Biochemist: The target is pantothenate synthetase from Actinomycetota.

Target sequence: MRLIHTAAEIEAFVQETKAASKTIAFVPTMGALHEGHLTLVDLARQKTDVVVVSVFVNPKQFGANEDFDKYPRTLNEDAKLLETKNVDVLFAPSVEEIYPPEGVREQRAGVVGSTFEGASRPGHFDGVLTVVGRLFDLAQPDAAVFGAKDAQQLFMIKKLAGALYKDTEIVTAPTHREPSGLAMSSRNRYLTESQKTSATALYKALKTLRQPLSLTIEAARTLIDSTPETKLDYIAVVDPEIFRPVNDDFRGKALAIVAAKVGDTRLIDNLEIELTEPNR

Starting minibinder sequence: SLSRKERMGLEEVKNVYARQKRRGKQLLTLEQLAEIAAPYFKAGRKAKPKTSDPAEEGAEAATELYEELRKHIDIDDARKLAALLYLFFLED

In silico complex, binder last:
């Protein structure tokens, strides 16, 4: 596995790889890797000749009151895990390599970027799309693999790729879960054992959702709000094609999304659900 | 003797009644509201099941309670009481 720290080095690697007629799969991460990230790498391995994983804690996607300084940084541990998966390149750039003084193309998330997670985290999705665009410019991937846990982010990344990176296939990995159902996240390490038990309420609440949503969303709210150390931010069911809320008349595939604080840690989750006619 | 589910259901009925009185609305008496809602919260009893799936049975029972209640009380209060009933079907 080759460790690369600079934009010039990764660009040279990409040119060499393309000249050899080899395809590239890209797995962008903020590091602090867990088993969920390794499933993304396994999918990348299946798609292309060369697998590049990036580790970069993106300052543009953190607000002033968020956990940027606290976010775990474990590059040596991450590299050991990636060696076991035959990753070809670990790209670990500095902030100055990603955001040089001459600047980078800024991206905007639009109206969807101001809803749900974006309403609670202003500017967050602009920062996400800006770093993804920058990383795609550098790595020029044939496929990029993202986890389904960040559903709103994934929706907007697919829109970005459809507009500006049409030669890159966006591959979605299913959310990796603990046996309890808790979605795996680098932020789970902030949780105490009692908080990990409370955090299972997010997945449990998502599983309660069915038509009629006006009743079952209210029930899911009650379930989360009655859980120790847990404070609901939002729970909703959206049409995955447009990322907008659905009503009691909607039928077919929908996406249930949730955000809550457990202790001081903000957690998100989602679940694909099939909305059918209630039996009457 | 009342089960936990019956006690919690009756407690929420009392909460709905208290909110109605604080708002100055003349909807139902506590006895009338309890007559509608309490049978749904009886241990082991709900609408006749059409499947063995507790979530589907609960959604049907909650819908029946909601449709009856919304004829008589605020839609938000009817929704909350029906949602509580739905959660009881998901317990166990």
């Amino acid at each position: 596995m080759r460790l690369i720290h600079t934009a010039a080095e990764i660009e040279a690697f990409v040119q060499e790889t393309k000249a050899a007629s080899k395809t590239i799969a890209f797995v962008p991460t903020m590091g602090a890797l867990h088993e969920g990230h390794l499933t993304l790498v396994d999918l990348a391995r299946q798609k292309t000749d060369v697998v590049v994983v990036s580790v970069f804690v993106n300052p543009k996607q953190f607000g002033a009151n968020e956990d940027f300084d606290k976010y775990p940084r474990t590059l040596n541990e991450d590299a050991k895990l990636l060696e076991t998966k035959n990753v070809d390149v670990l790209f670990a750039p500095s902030v100055e390599e990603i955001y040089p003084p001459e600047g980078v193309r800024e991206q905007r998330a639009g109206v969807v970027g101001s809803t749900f997670e974006g309403a609670s985290r202003p500017g967050h999705f602009d920062g996400v799309l800006t770093v993804v665009g920058r990383l795609f410019d550098l790595a020029q991937p044939d496929a990029a693999v993202f986890g389904a846990k960040d559903a709103q982010q994934l929706f907007m990344i697919k829109k970005l790729a459809g507009a500006l990176y049409k030669d890159t296939e966006i591959v979605t990995a299913p959310t990796h879960r603990e046996p309890s159902g808790l979605a795996m996240s680098s932020r789970n390490r902030y949780l105490t054992e009692s908080q990990k038990t409370s955090a299972t309420a997010l997945y449990k609440a998502l599983k309660t959702l069915r038509q009629p949503l006006s009743l079952t969303i209210e029930a899911a709210r009650t379930l989360i709000d009655s859980t120790p150390e847990t404070k609901l931010d939002y729970i909703a069911v959206v049409d995955p094609e447009i990322f907008r809320p659905v009503n009691d008349d909607f039928r077919g595939k929908a996406l249930a999304i949730v955000a809550a604080k457990v202790g001081d840690t903000r957690l998100i989750d989602n679940l694909e659900i099939e909305l059918t006619e209630p039996n009457r | 003797s009342l089960s936990r589910k019956e006690r919690m259901g009756l407690e929420e009925v009392k909460n709905v009644y208290a909110r109605q009185k604080r708002r100055g609305k003349q909807l139902l008496t506590l006895e009338q509201l309890a007559e509608i809602a309490a049978p749904y919260f009886k241990a082991g009893r709900k609408a006749k099941p059409k499947t063995s799936d507790p979530a589907e049975e609960g959604a049907e029972a909650a819908t029946e309670l909601y449709e009856e209640l919304r004829k008589h009380i605020d839609i938000d209060d009817a929704r909350k009481l029906a949602a509580l009933l739905y959660l009881f079907f998901l317990e166990d």

Every structure and every effect on binding discussed here is predicted by computation, not measured.

What does Glu56Lys/Glu60Lys/Arg79Gln/Ala82Gln do to the starting binder, our first reference?

Structural biologist: Predicted affinity falls sharply. In the reference, Glu56 on binder helix 3 rests against target Asn279, which Glu60 grazes. On helix 4, Arg79 meets target Ser214, Leu215 and Glu218, and Ala82 also touches Leu215. Removing a positive charge beside Glu218 may hurt, but the mutant cannot be placed reliably, and no single swap can be blamed.

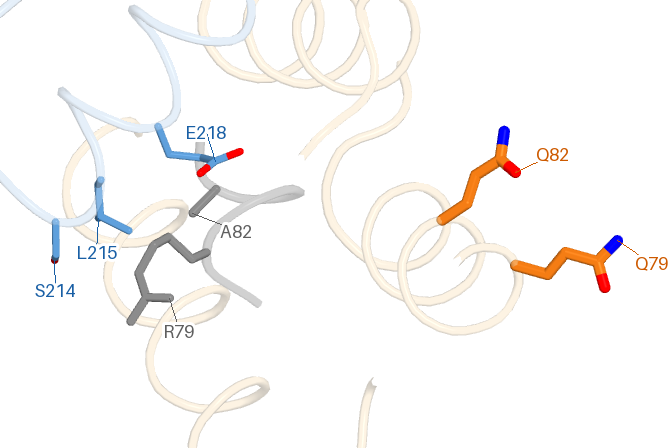
Arg79Gln/Ala82Gln overlaid on the reference pose near target Ser214, Leu215 and Glu218, with old side chains gray, new ones orange and target residues blue. Each close-up shows one of several predicted models, with close polar atoms joined by dashes; the description keeps to bonds found in a majority of the models.

Biochemist: What about Ala55Leu/Arg79Lys/Tyr86Ser/Leu90Gln?

Structural biologist: There is a large fall in predicted affinity, and the binding geometry becomes uncertain. Tyr86, on binder helix 4, normally hydrogen-bonds to the backbone of target Thr208 and lies against Arg210, Thr216 and Ala219. Binder Leu90 also touches Thr208, and Ala55 touches Arg210. Serine is probably too short to replace the tyrosine, though the other swaps may contribute.

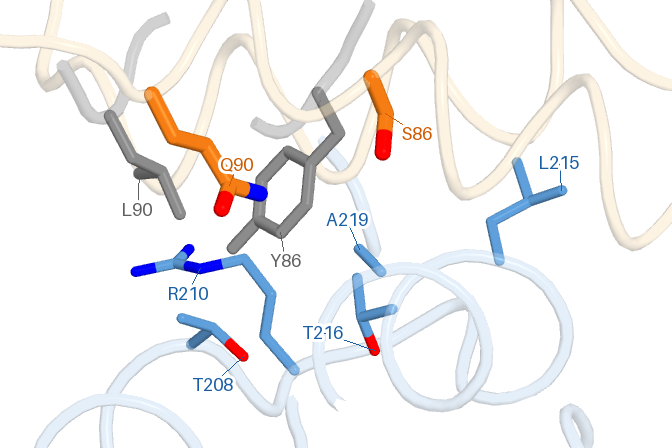
Tyr86Ser/Leu90Gln overlaid on the reference pose, with target Thr208, Arg210, Thr216 and Ala219.

Biochemist: How does Ala62Ser fare?

Structural biologist: Predicted affinity falls steeply. This helix 3 alanine only brushes target Leu215, yet the mutant has no dependable placement. A hydroxyl may be unwelcome beside leucine, or serine may weaken the helix, but so light a contact hardly explains the size of the loss.

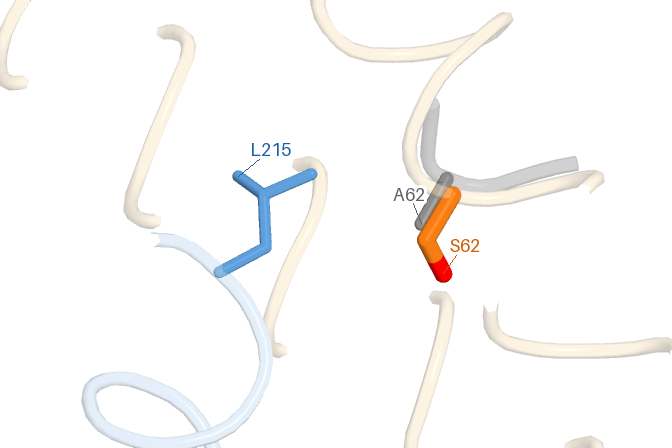
Ala62Ser beside target Leu215.

Biochemist: And Ala59Val?

Structural biologist: Predicted affinity rises, and this mutant becomes the reference. Both residues touch target Arg210 from helix 3, but valine's extra methyl groups plausibly fill the space better. Nearby contacts shift too: binder Ala62 settles against target Leu215, binder Tyr66 and Ala82 draw away from it, and Tyr86 leaves target Arg210.

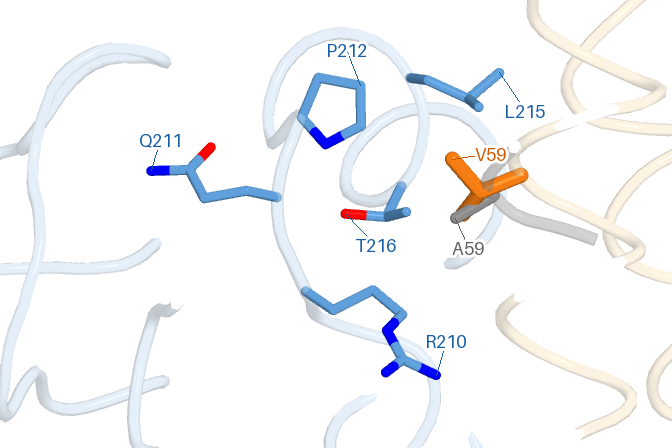
Ala59Val among target Arg210, Gln211, Pro212, Leu215 and Thr216.

Biochemist: With Val59 in place, what comes of Glu56Gln/Lys80Ile/Tyr86Pro/Leu87Met?

Structural biologist: Predicted affinity falls a long way, leaving no trustworthy arrangement of the complex. On the reference's helix 4, Lys80 lies against target Glu218, and Leu87 covers target Ala219, Thr222 and Leu223. Proline removes Tyr86's ring and hydroxyl and could distort that whole helix, making it a likely culprit, though it is not tested alone.

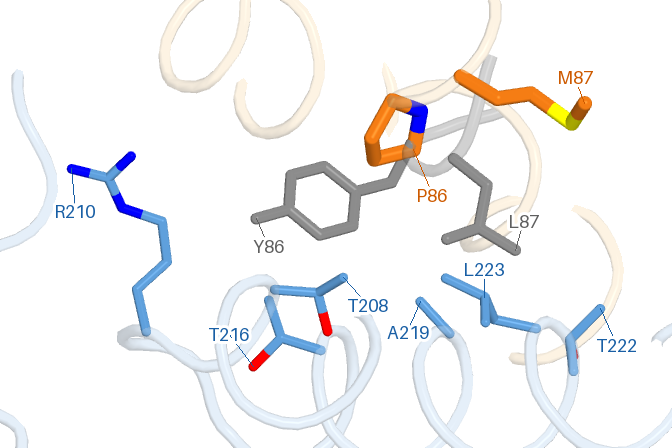
Tyr86Pro/Leu87Met overlaid on the reference pose, with target Thr208, Ala219, Thr222 and Leu223.

Biochemist: What happens with Ala62Ile/Arg79Glu/Leu87Glu/Leu90Phe?

Structural biologist: Predicted affinity falls heavily. In the reference, binder Arg79 hydrogen-bonds to the backbone of target Ser214 and touches Glu218. A glutamate there might repel Glu218, while another replacing Leu87 would put charge on a largely nonpolar patch. Isoleucine and phenylalanine could crowd target Leu215 and Thr208, respectively. These are inferences, since the mutant's position is unresolved.

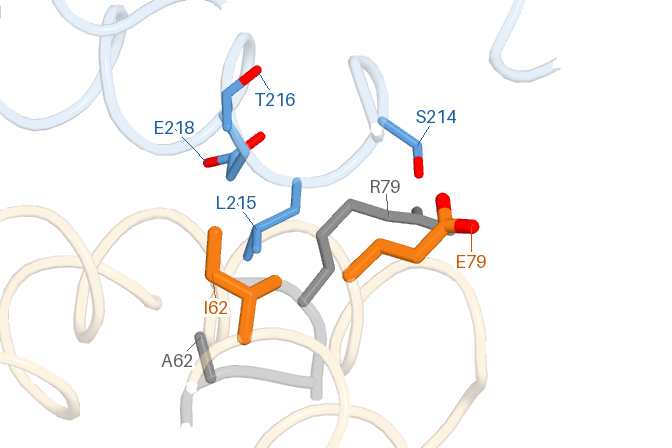
Arg79Glu/Ala62Ile overlaid on the reference pose, with target Ser214, Leu215, Thr216 and Glu218.

Biochemist: What does Glu60Arg do?

Structural biologist: Predicted affinity holds about level. This helix 3 glutamate has no lasting target contact, whereas arginine reaches target Arg280. Pairing two positive side chains may offset any benefit from the added contact. The reference stays.

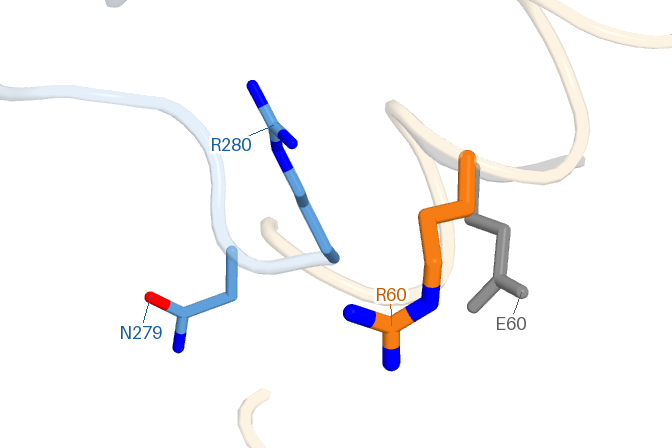
Glu60Arg near target Asn279 and Arg280.

Biochemist: And Glu57Asp?

Structural biologist: Predicted affinity is essentially unchanged. The swap shortens a helix 3 side chain while keeping its charge, and neither version steadily engages the target. It is not adopted here.

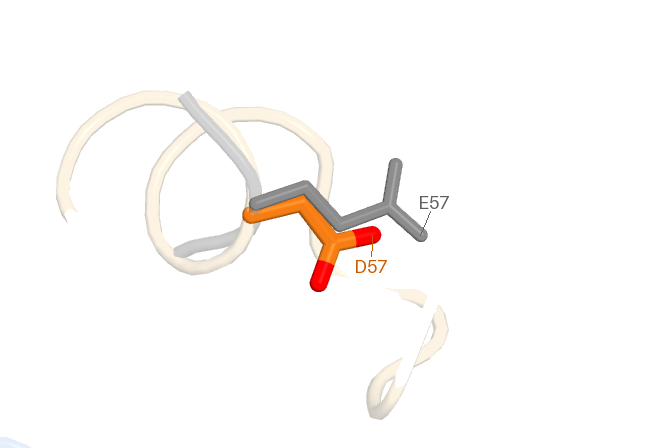
Glu57Asp, with no target residue close enough to show.

Biochemist: How about Met8Val?

Structural biologist: Predicted affinity again stays about the same, so methionine remains. In this complex, neither the long side chain nor the branched one holds a target contact from helix 1.

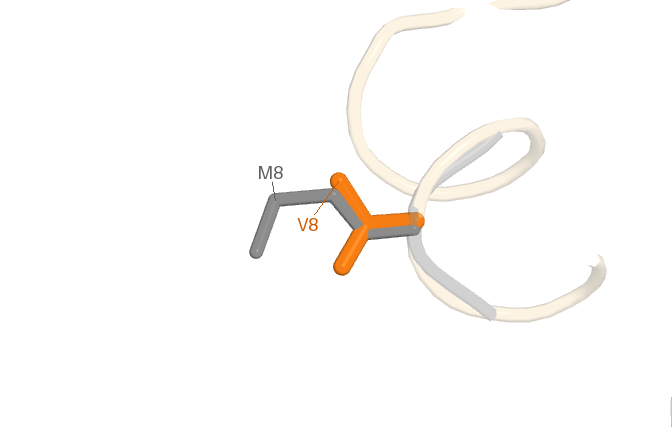
Met8Val, with no target residue within drawing range.

Biochemist: What is the result of Val59Trp?

Structural biologist: A steep fall in predicted affinity. Valine's contact with target Arg210 gives way to a complex with no well-defined arrangement. Since valine outperforms both alanine and tryptophan, the site seems to have room for a small branched group but not a bulky double ring.

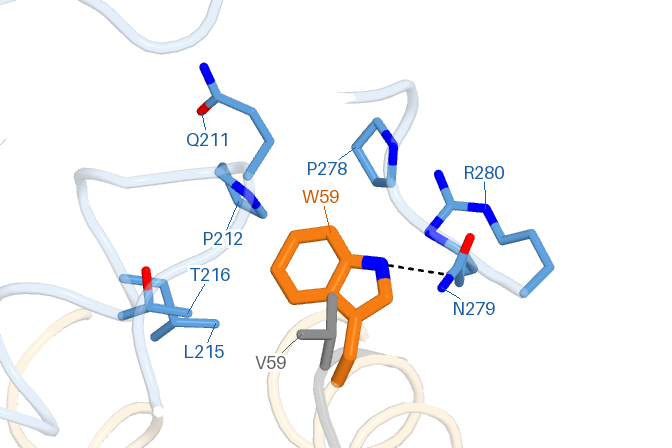
Val59Trp with target Gln211, Pro212, Leu215, Pro278 and Asn279.

Biochemist: And the combination Val59Trp/Ala62Phe/Ala83Thr/Tyr86Leu?

Structural biologist: Here too predicted affinity falls greatly, with no credible docking. Tryptophan alone is enough for such a loss. The mutant also adds bulk where binder Ala62 meets target Leu215 and where Ala83, on helix 4, meets target Glu218 and Ala219. Leucine cannot supply Tyr86's hydrogen bond either, but these separate costs are unknown.

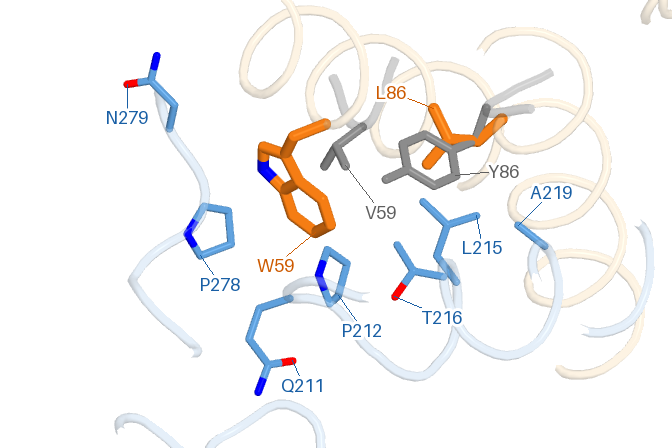
Val59Trp/Tyr86Leu overlaid on the reference pose, with target Pro212, Leu215, Thr216 and Ala219.

Biochemist: How does Leu27Lys/Glu57Asp/Glu60Arg/Asp76Ser compare?

Structural biologist: Predicted affinity rises, and all four swaps enter the reference. Only Arg60 gains a contact, with target Arg280. Binder positions 27 in a loop, 57 on helix 3 and 76 on helix 4 have no steady partner before or after. Glu57Asp and Glu60Arg are each neutral alone, so the gain presumably involves the other two or the combination. The contacts do not settle which.

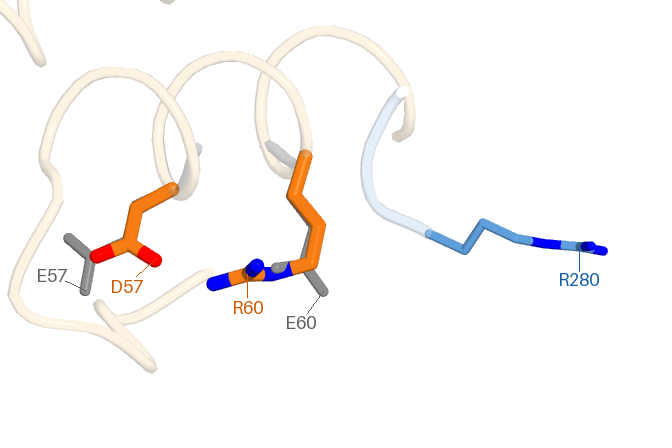
Glu60Arg/Glu57Asp shown with target Arg280.

Biochemist: From there, what does Arg79Tyr/Lys80Ser/Ala82Thr/Leu87Val give?

Structural biologist: Predicted affinity falls far below the reference, and the binder's placement is unclear. Helix 4 loses two positive side chains beside target Glu218, including the arginine that bonds to Ser214. Threonine adds bulk near target Leu215, and valine may be too short to span Ala219, Thr222 and Leu223. Both also tend to suit helices less well than the residues they replace.

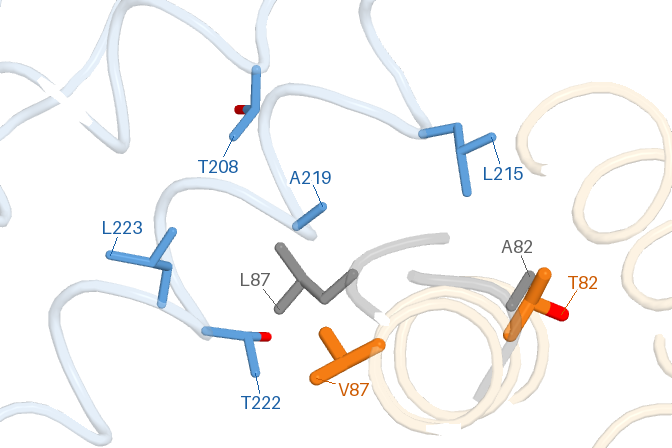
Leu87Val/Ala82Thr overlaid on the reference pose, with target Leu215, Ala219, Thr222 and Leu223.

Biochemist: What about Glu56Gln/Arg79Asn/Lys80His/Ala83Ile?

Structural biologist: Predicted affinity falls sharply. Gln56 still touches target Asn279 but lacks the hydrogen bond that glutamate makes. Asn79 and His80 give up the contacts around target Ser214 and Glu218. Ile83 stays against Glu218 and Ala219, yet binder Tyr86 loses its packing with target Thr208, and Leu87 with Leu223. The larger isoleucine may prop helix 4 away, although no mutant isolates that effect.

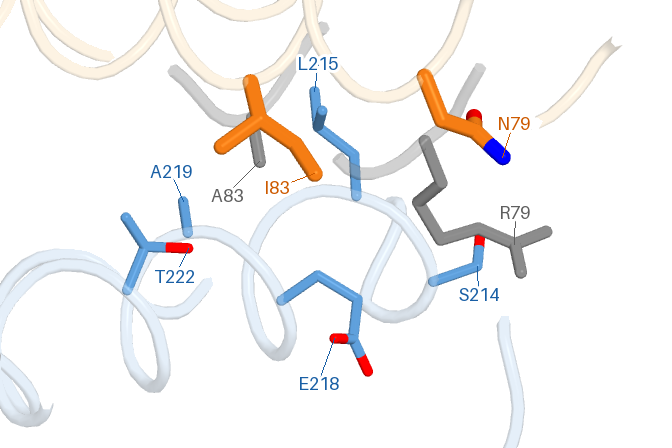
Ala83Ile/Arg79Asn facing target Ser214, Leu215, Glu218, Ala219 and Thr222.

Biochemist: And Ser52Lys?

Structural biologist: Predicted affinity scarcely moves, and the reference keeps serine. This binder loop position has no persistent target contact with either residue, so the new charge apparently finds no partner.

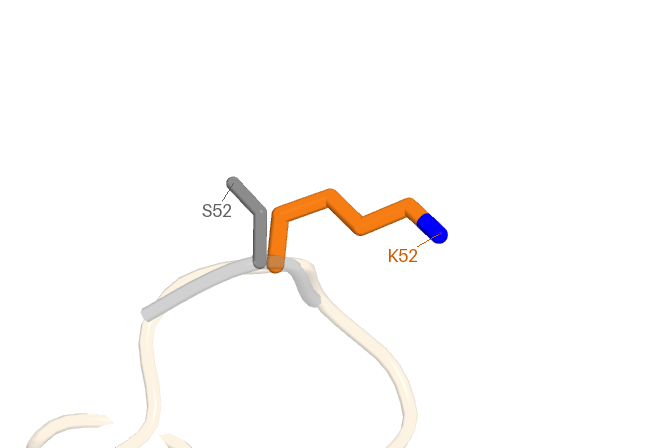
Ser52Lys, with no target residue near enough to appear.

Biochemist: What does Lys5Ile do?

Structural biologist: Predicted affinity rises, making this the new reference. Neither residue holds a target contact, but its neighbors on helix 1 now do. Binder Arg4 hydrogen-bonds to both the backbone and side chain of target Ser226, and Met8 rests against that serine. Isoleucine may act indirectly, altering how helix 1 sits.

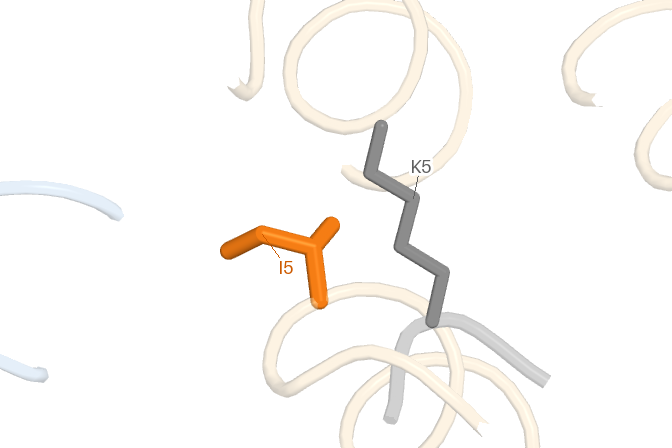
Lys5Ile, with the old binder overlaid on the new pose and no target residue close enough to draw.

Biochemist: How does Leu84Thr fare?

Structural biologist: Predicted affinity falls, so leucine stays. Leu84 reaches target Thr222 from helix 4, while the shorter, more polar threonine does not. Binder Arg4 and Met8 also lose target Ser226, suggesting that leucine helps support helix 1. Arg79 gains a hydrogen bond to the backbone of target Ser214, apparently too little to compensate.

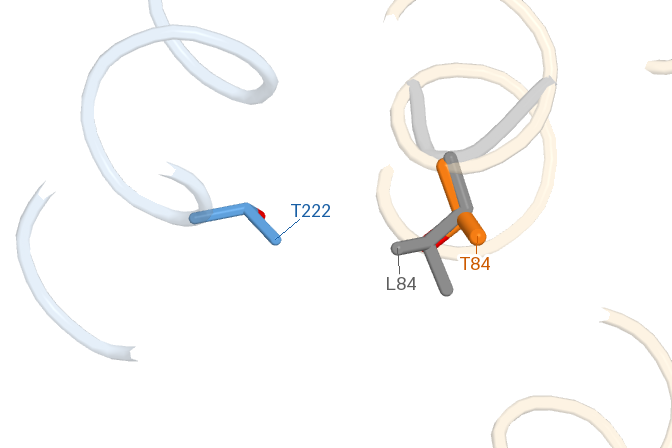
Leu84Thr beside target Thr222.

Biochemist: Which design comes out best overall?

Structural biologist: The one carrying Lys5Ile/Leu27Lys/Glu57Asp/Ala59Val/Glu60Arg/Asp76Ser. Its predicted affinity is far above that of the start, and its interface is modelled with confidence.

Final sequence: SLSRIERMGLEEVKNVYARQKRRGKQKLTLEQLAEIAAPYFKAGRKAKPKTSDPAEDGVRAATELYEELRKHIDISDARKLAALLYLFFLED

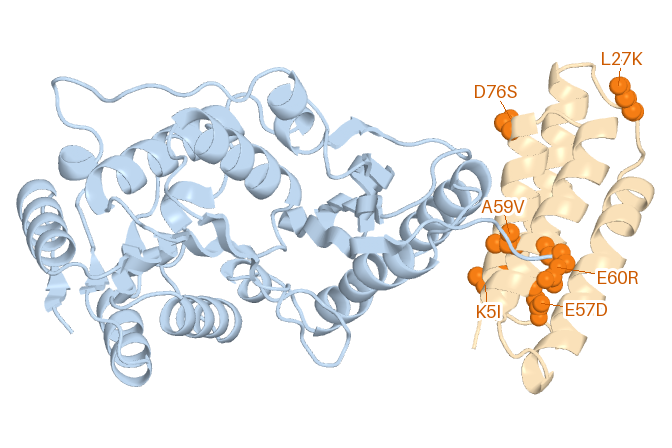
The whole final complex, with the target pale blue, the binder pale orange and side chains that differ from the start as orange spheres.

Biochemist: So what does this target want from a binder?

Structural biologist: The predictions favor a largely nonpolar face on binder helix 4. Tyr86 offers a ring for packing and a hydroxyl for the backbone of target Thr208. Leucines at 84, 87 and 90 together cover target Thr208, Ala219, Thr222 and Leu223. Small Ala83 sits close in, while long, positive Arg79 and Lys80 flank target Glu218. Apart from Leu84, these preferences rest on contacts and grouped swaps.

On helix 3, they favor a modest hydrophobic residue, valine, at 59 against target Arg210, and alanine at 62 against Leu215. Binder Glu56 hydrogen-bonds to target Asn279, and Arg60 to the backbone of Arg280. With isoleucine at 5, binder Arg4 and Met8 extend the interface to target Ser226.

The predictions argue against tryptophan at binder position 59, serine at 62 and threonine at 84, each costly alone. With less certainty, they also disfavor replacing Tyr86, enlarging Ala83, shortening or charging Leu87, and stripping positive charge from positions 79 and 80.